# Tuning a nanobody against the RNF25 RWD domain

The target is the RWD domain of mouse RNF25, an E3 ubiquitin-protein ligase. The site considered here comprises a helix, a neighbouring strand and their adjoining loops.

The target's sequence is: SEVEVLESIYLDELQVMKGNGRSPWEIFITLHPATAEVQDSQFVCFTLVLRIPVQYPHEVPQISIRNPRGLSDEQIHKISQALGHVAKEGLGTAMLYELIEKGKEILTDN

The binder is a 124-residue nanobody (VHH), which starts as: EVQLVESGGGVVQPGGSLRLSCAASGFTFSDYPLYWYRQAAGIERELIAAINKGGRTSYVDSVKGRFTISRDNSENTMYLQMNSLRAEDTGLYYCARLGISIRDYEVTFSSDSWGQGTLVTVSS

The two are predicted to dock like this:
Amino acid sequence: SEVEVLESIYLDELQVMKGNGRSPWEIFITLHPATAEVQDSQFVCFTLVLRIPVQYPHEVPQISIRNPRGLSDEQIHKISQALGHVAKEGLGTAMLYELIEKGKEILTDN
Amino acid sequence: EVQLVESGGGVVQPGGSLRLSCAASGFTFSDYPLYWYRQAAGIERELIAAINKGGRTSYVDSVKGRFTISRDNSENTMYLQMNSLRAEDTGLYYCARLGISIRDYEVTFSSDSWGQGTLVTVSS
């Protein structure tokens, strides 16, 4: 499945909480700028949380930003808007990889 | 005052066809992805088809190949062409738009503007 592919790409950076009949699947990954040195990653990051509905990809995932560091509220709002747009455009297709990579891209550009 | 009004439902025999319409007002229709949902008696509403603003469609397996979602942005109307209807397709059909809300670092998507639905009955 798509989640298994993501686990093979991101390895221990990705945390997956499997859903049951009452809870959706959740994916947690802390994102750093793609060109960050170890020093830079300590100051700029956020944790991306994706809640995957039962009818995904026909319904888009819920997107949450947790524990931002080195980011203003305005920057976080722009990240949220950009990720929202990716999800809207990706409706009906596998989009989790694109959401993760878009988050990294936005951090790299700031 | 976002409104989505469903029409076109009726009684048909198995194997028959119906075309549902969803008339929209109160928002910029062309900017929003849209959905069709259905609800059979005693069951929660289920998503059956979606169409994004660029016209890309998706379908759940139970309707794929039989149902076609489309939109006409010039008439602010979405359609669902239902072919090869089966008894299990009986239910209330609702259209909805994809809503987005950003609050406290949360991006929440919801289906909003539920109308009364249009009833489809497939019986012999």

All structures and binding effects described here are computed, not measured. Each mutant is made from the best design so far, called the template, and compared with it. Numbering runs sequentially along each chain and follows no antibody scheme.

## K53R

Does K53R leave the nanobody binding better or worse than the template? Worse, by prediction. This mutation in the CDR2 loop keeps a positive charge but spreads it over a larger group. Neither design can be placed reliably on the target, so contacts cannot explain the result.

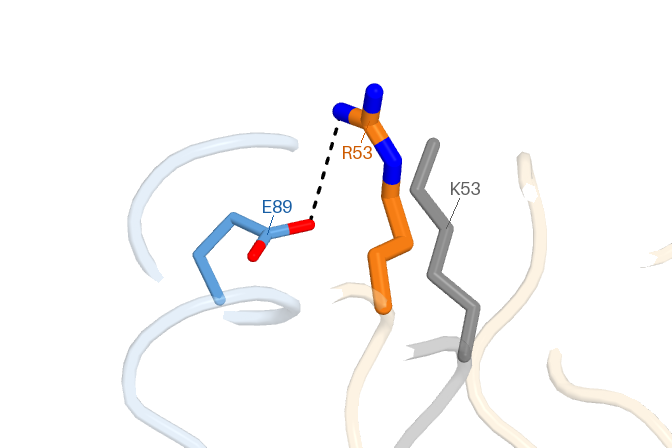
K53R is shown near target Glu89, with the old side chain in gray, the new one in orange and the target in blue. Dashes in these pictures mark polar contacts in a single prediction; the discussion ignores those that don't recur across predictions.

## L98V

How does L98V affect binding? The mutant is expected to underperform the template. Valine shortens this hydrophobic CDR3 side chain and branches closer to the backbone, but the binding geometry remains uncertain, and so does the cause.

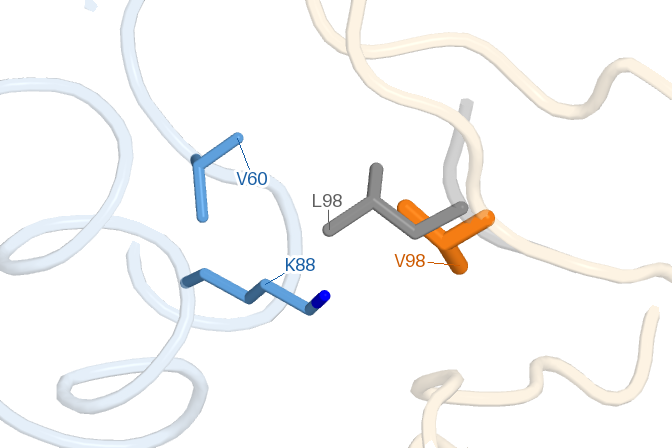
L98V is shown with target Val60 and Lys88.

## F109L

Does F109L cost us anything? Yes, predicted binding drops. A flat aromatic ring in CDR3 gives way to a smaller aliphatic group. The ring's surface may matter, though there is no dependable model of either complex to confirm it.

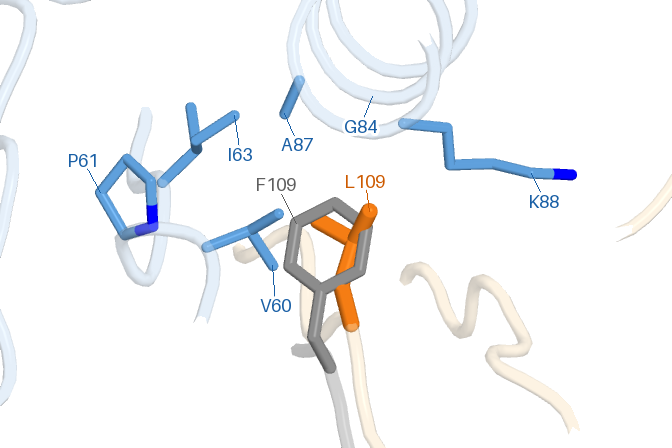
F109L is shown among target residues including Val60, Gly84, Ala87 and Lys88.

## I100M

Is the I100M mutant going to bind worse? No, it is predicted to bind far better, and it becomes the template. With Ile100 in CDR3 the nanobody has no clear placement. With Met100 it settles on the target, laying the new side chain against Gly84 and Lys88 of the helix.

Glycine leaves room on a helix surface, and lysine offers a hydrocarbon stem. Long, flexible methionine plausibly fits this patch better than isoleucine, which branches near the backbone.

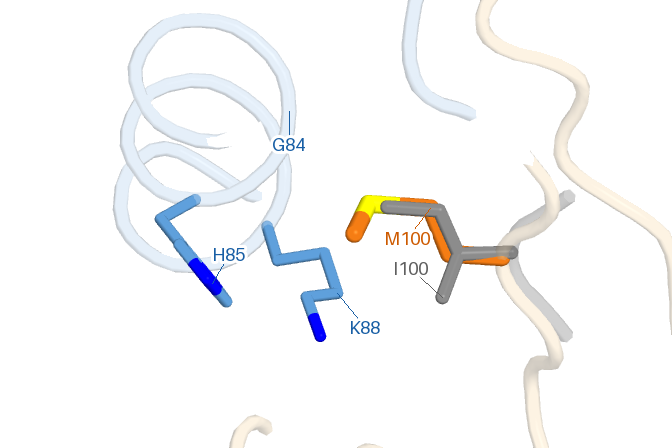
I100M is shown with target Gly84, His85 and Lys88.

## K53H

Does K53H compromise binding? No, it is a predicted improvement and is carried forward. The binder's Lys53 only grazes target Glu89, whereas His53 rests against Lys88 and Glu89 and hydrogen-bonds to the latter. These contacts may help, but so may removing a positive charge near target Lys88, which would also fit arginine's poor showing.

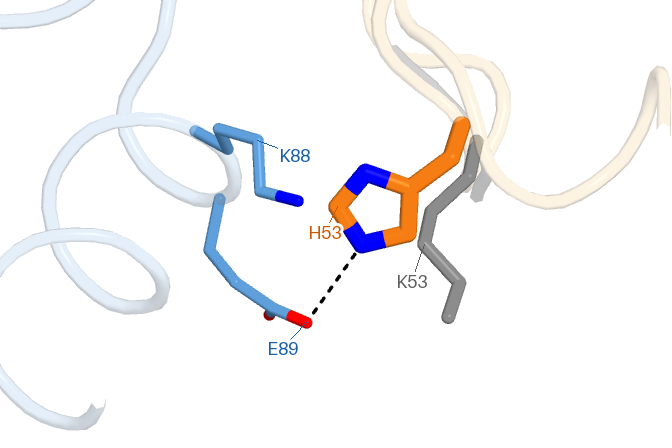
K53H is shown beside target Lys88 and Glu89.

## F109W

Does the F109W mutant outperform the template? No, they are predicted to perform alike, so Phe109 stays. Both rings lie against target Val60, Gly84, Ala87 and Lys88, and tryptophan adds a hydrogen bond to the backbone of Pro61.

Other changes may offset that bond: the binder's Glu106 switches its hydrogen bond from target Ser64 to Gln62, while its Tyr35 and His53 lose theirs. Taken with the leucine result, this suggests a preference for an aromatic ring.

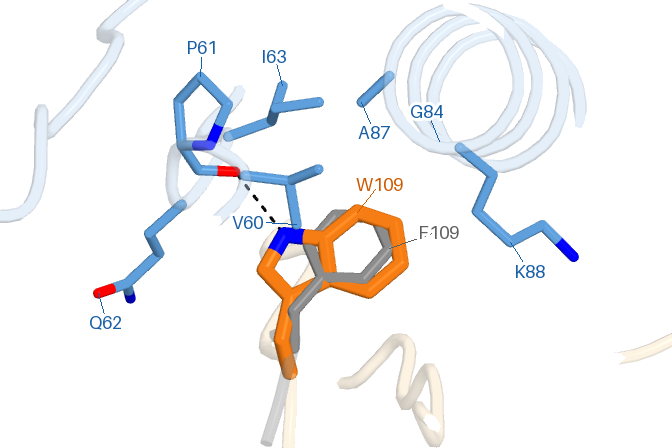
F109W is shown among target residues including Val60, Pro61, Gly84, Ala87 and Lys88.

## T57S

Is binding better or worse with T57S? Neither; it looks about equal in the prediction, and the template stands. This CDR2 position makes no lasting contact with the target as threonine or serine, which probably makes the methyl group dispensable. The hydrogen bond from binder His53 to target Glu89 disappears at no evident cost.

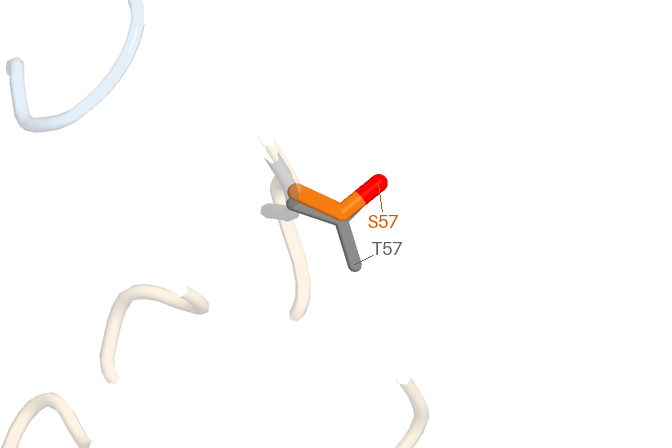
T57S is shown with no target residue near enough to draw.

## V107G

How does V107G compare with the template? It is expected to underperform by a wide margin. In CDR3, Val107 forms a backbone-to-backbone hydrogen bond with target Ile63 and nestles against Ile63 and Ser80. With glycine, the nanobody no longer has a reliable placement.

Valine favors an extended backbone, whereas glycine is flexible and has no side chain to bury. The mutation probably undermines both the packing and the pairing with the target's strand.

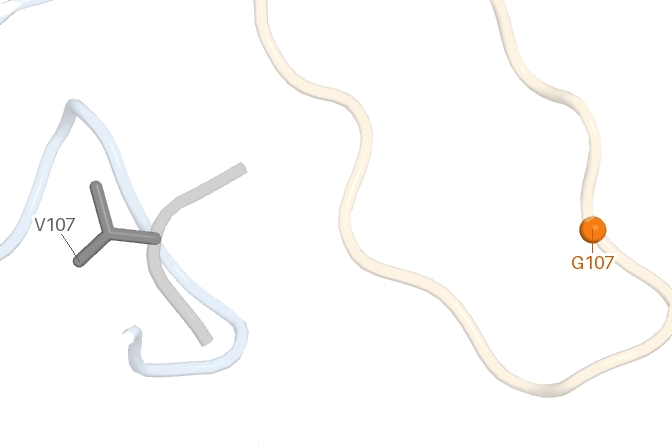
V107G is shown with the old binder laid onto the new pose and no target residue close enough to draw.

## N52R

Does N52R cost any binding? Yes, the predicted loss is large. Asn52 in CDR2 hydrogen-bonds to the backbone of target Glu89. Arginine keeps that bond, adds bonds to the backbones of Gly90 and Leu91, and presses against the same stretch.

Meanwhile, the binder's Tyr35 and His53 lose their hydrogen bonds, and His53 leaves target Lys88. The bulky, charged side chain may be gaining its contacts at the expense of the overall fit.

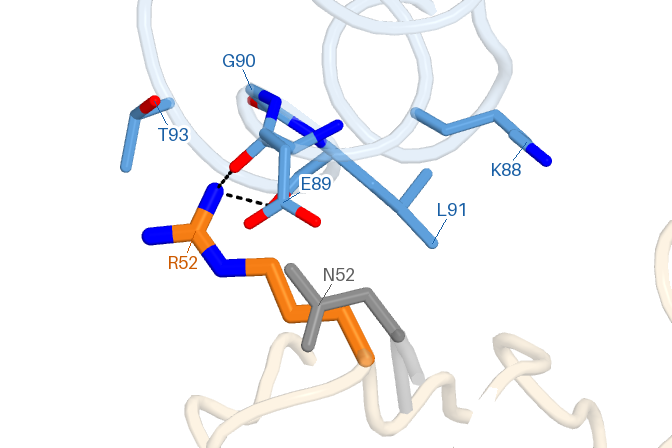
N52R is shown with target Lys88, Glu89, Gly90, Leu91 and Thr93.

## R56H

Will the R56H mutant bind worse? No, it is modelled to bind about equally, and the template is unchanged. Arg56 in CDR2 hydrogen-bonds to the backbone of target Glu89 and leans on Thr93, while histidine makes no persistent contact. Arginine's interactions here seem to contribute little on balance.

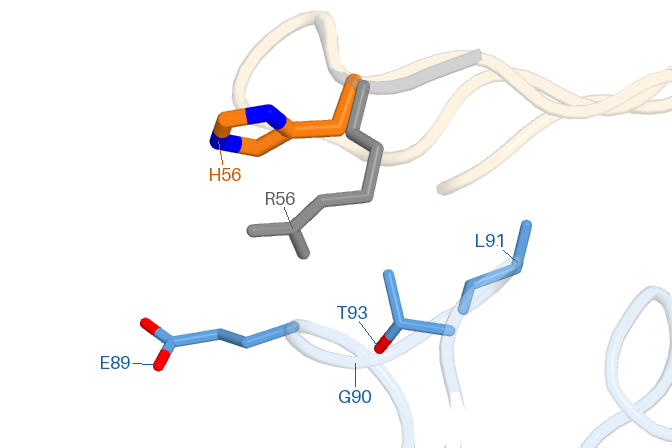
R56H is shown with target Glu89, Gly90, Leu91 and Thr93.

## N52T

Does N52T weaken binding? No, it matches the template in the prediction, and Asn52 stays. Threonine trades the hydrogen bond to target Glu89 for packing against Leu91. The binder's Tyr35 also loses its hydrogen bond, but its Tyr37, Leu47 and Arg56 gain bonds to target Glu59, Gln55 and Leu91, respectively. The gains and losses appear to cancel.

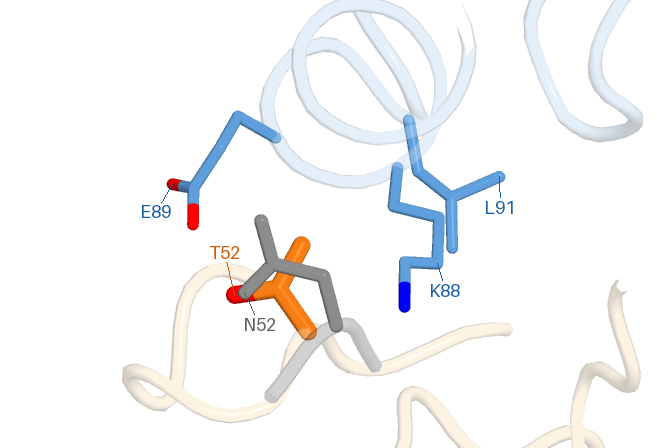
N52T is shown with target Lys88, Glu89 and Leu91.

## S111I

Does the S111I mutant outperform the template? Yes, slightly, according to the prediction, and it becomes the new template. Neither side chain at this CDR3 position steadily touches the target, so contacts do not explain the gain. An effect on the loop's shape is one possibility.

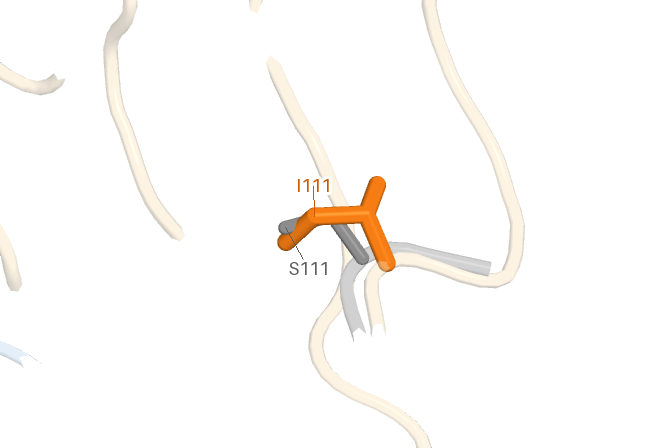
S111I is shown with no target residue within drawing range.

## H53G

Does H53G leave binding better or worse? Neither; computed binding is about equal, and His53 is retained. Glycine gives up histidine's contacts with target Lys88 and Glu89. Among other shifts, binder Glu106 gains a salt bridge to target Arg51, which may compensate. Still, the result suggests that K53H helps more by removing lysine than by adding a ring.

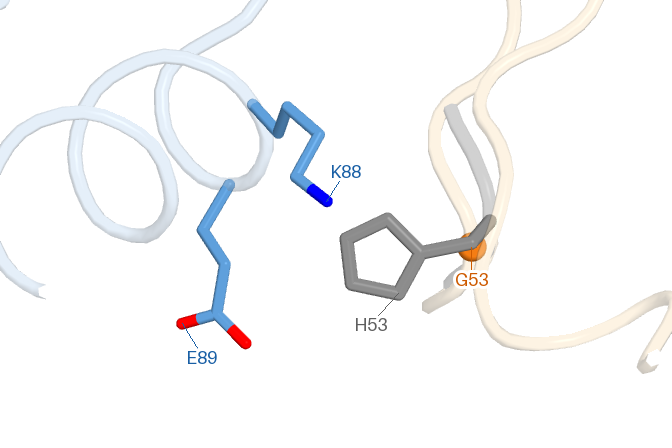
H53G is shown beside target Lys88 and Glu89.

## N52S

What does N52S do to binding? The mutant is expected to underperform slightly and is set aside. In this template, Asn52 both touches target Leu91 and bonds to the Glu89 backbone; serine keeps only the Leu91 contact. Despite new contacts elsewhere, binder Tyr35 leaves Leu91, and His53 and Met100 leave target Lys88. Serine, lacking threonine's methyl group, may be too small to make up for the lost bond.

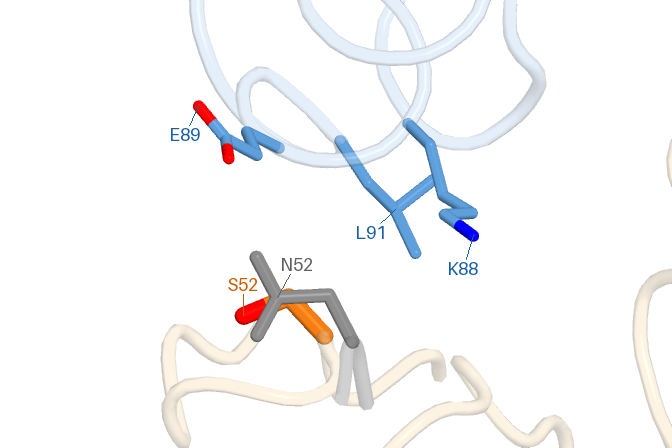
N52S is shown with target Lys88, Glu89 and Leu91.

## The design with K53H, I100M and S111I

The best design carries these three mutations and is predicted to bind far better than the start, with a confidently modelled interface.

Its sequence is: EVQLVESGGGVVQPGGSLRLSCAASGFTFSDYPLYWYRQAAGIERELIAAINHGGRTSYVDSVKGRFTISRDNSENTMYLQMNSLRAEDTGLYYCARLGMSIRDYEVTFSIDSWGQGTLVTVSS

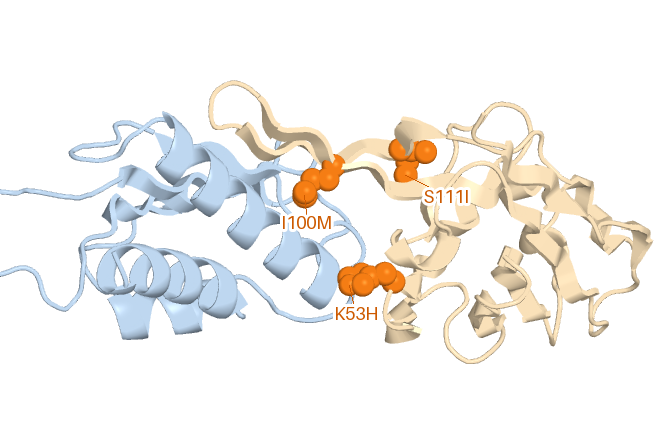
The whole final complex shows the target in pale blue, the binder in pale orange and the side chains changed by K53H, I100M and S111I as orange spheres.

## What this target wants from a binder

The predictions favor a CDR3 that pairs with the target's strand while covering its helix with hydrophobic side chains. The binder's Tyr105 and Val107 bond backbone to backbone with target Ile65 and Ile63, and its Met100, Ile102 and Phe109 lie against the helix. The strongest evidence supports methionine at 100 and valine at 107, followed by an aromatic ring at 109. Positions 102 and 105 are untested.

In CDR2, which meets the target from Lys88 to Thr93, they favor a compact polar residue at 52, asparagine or threonine, and histidine or glycine at 53. Positions 56 and 57 tolerate the mutations tried, while isoleucine at 111 in CDR3 offers a slight advantage.

The predictions weigh most heavily against isoleucine at 100, glycine at 107 and arginine at 52. They also disfavor long, positively charged side chains at 53 and the smaller replacements tried at 98 and 109. Extra hydrogen bonds alone are no sign of better predicted binding.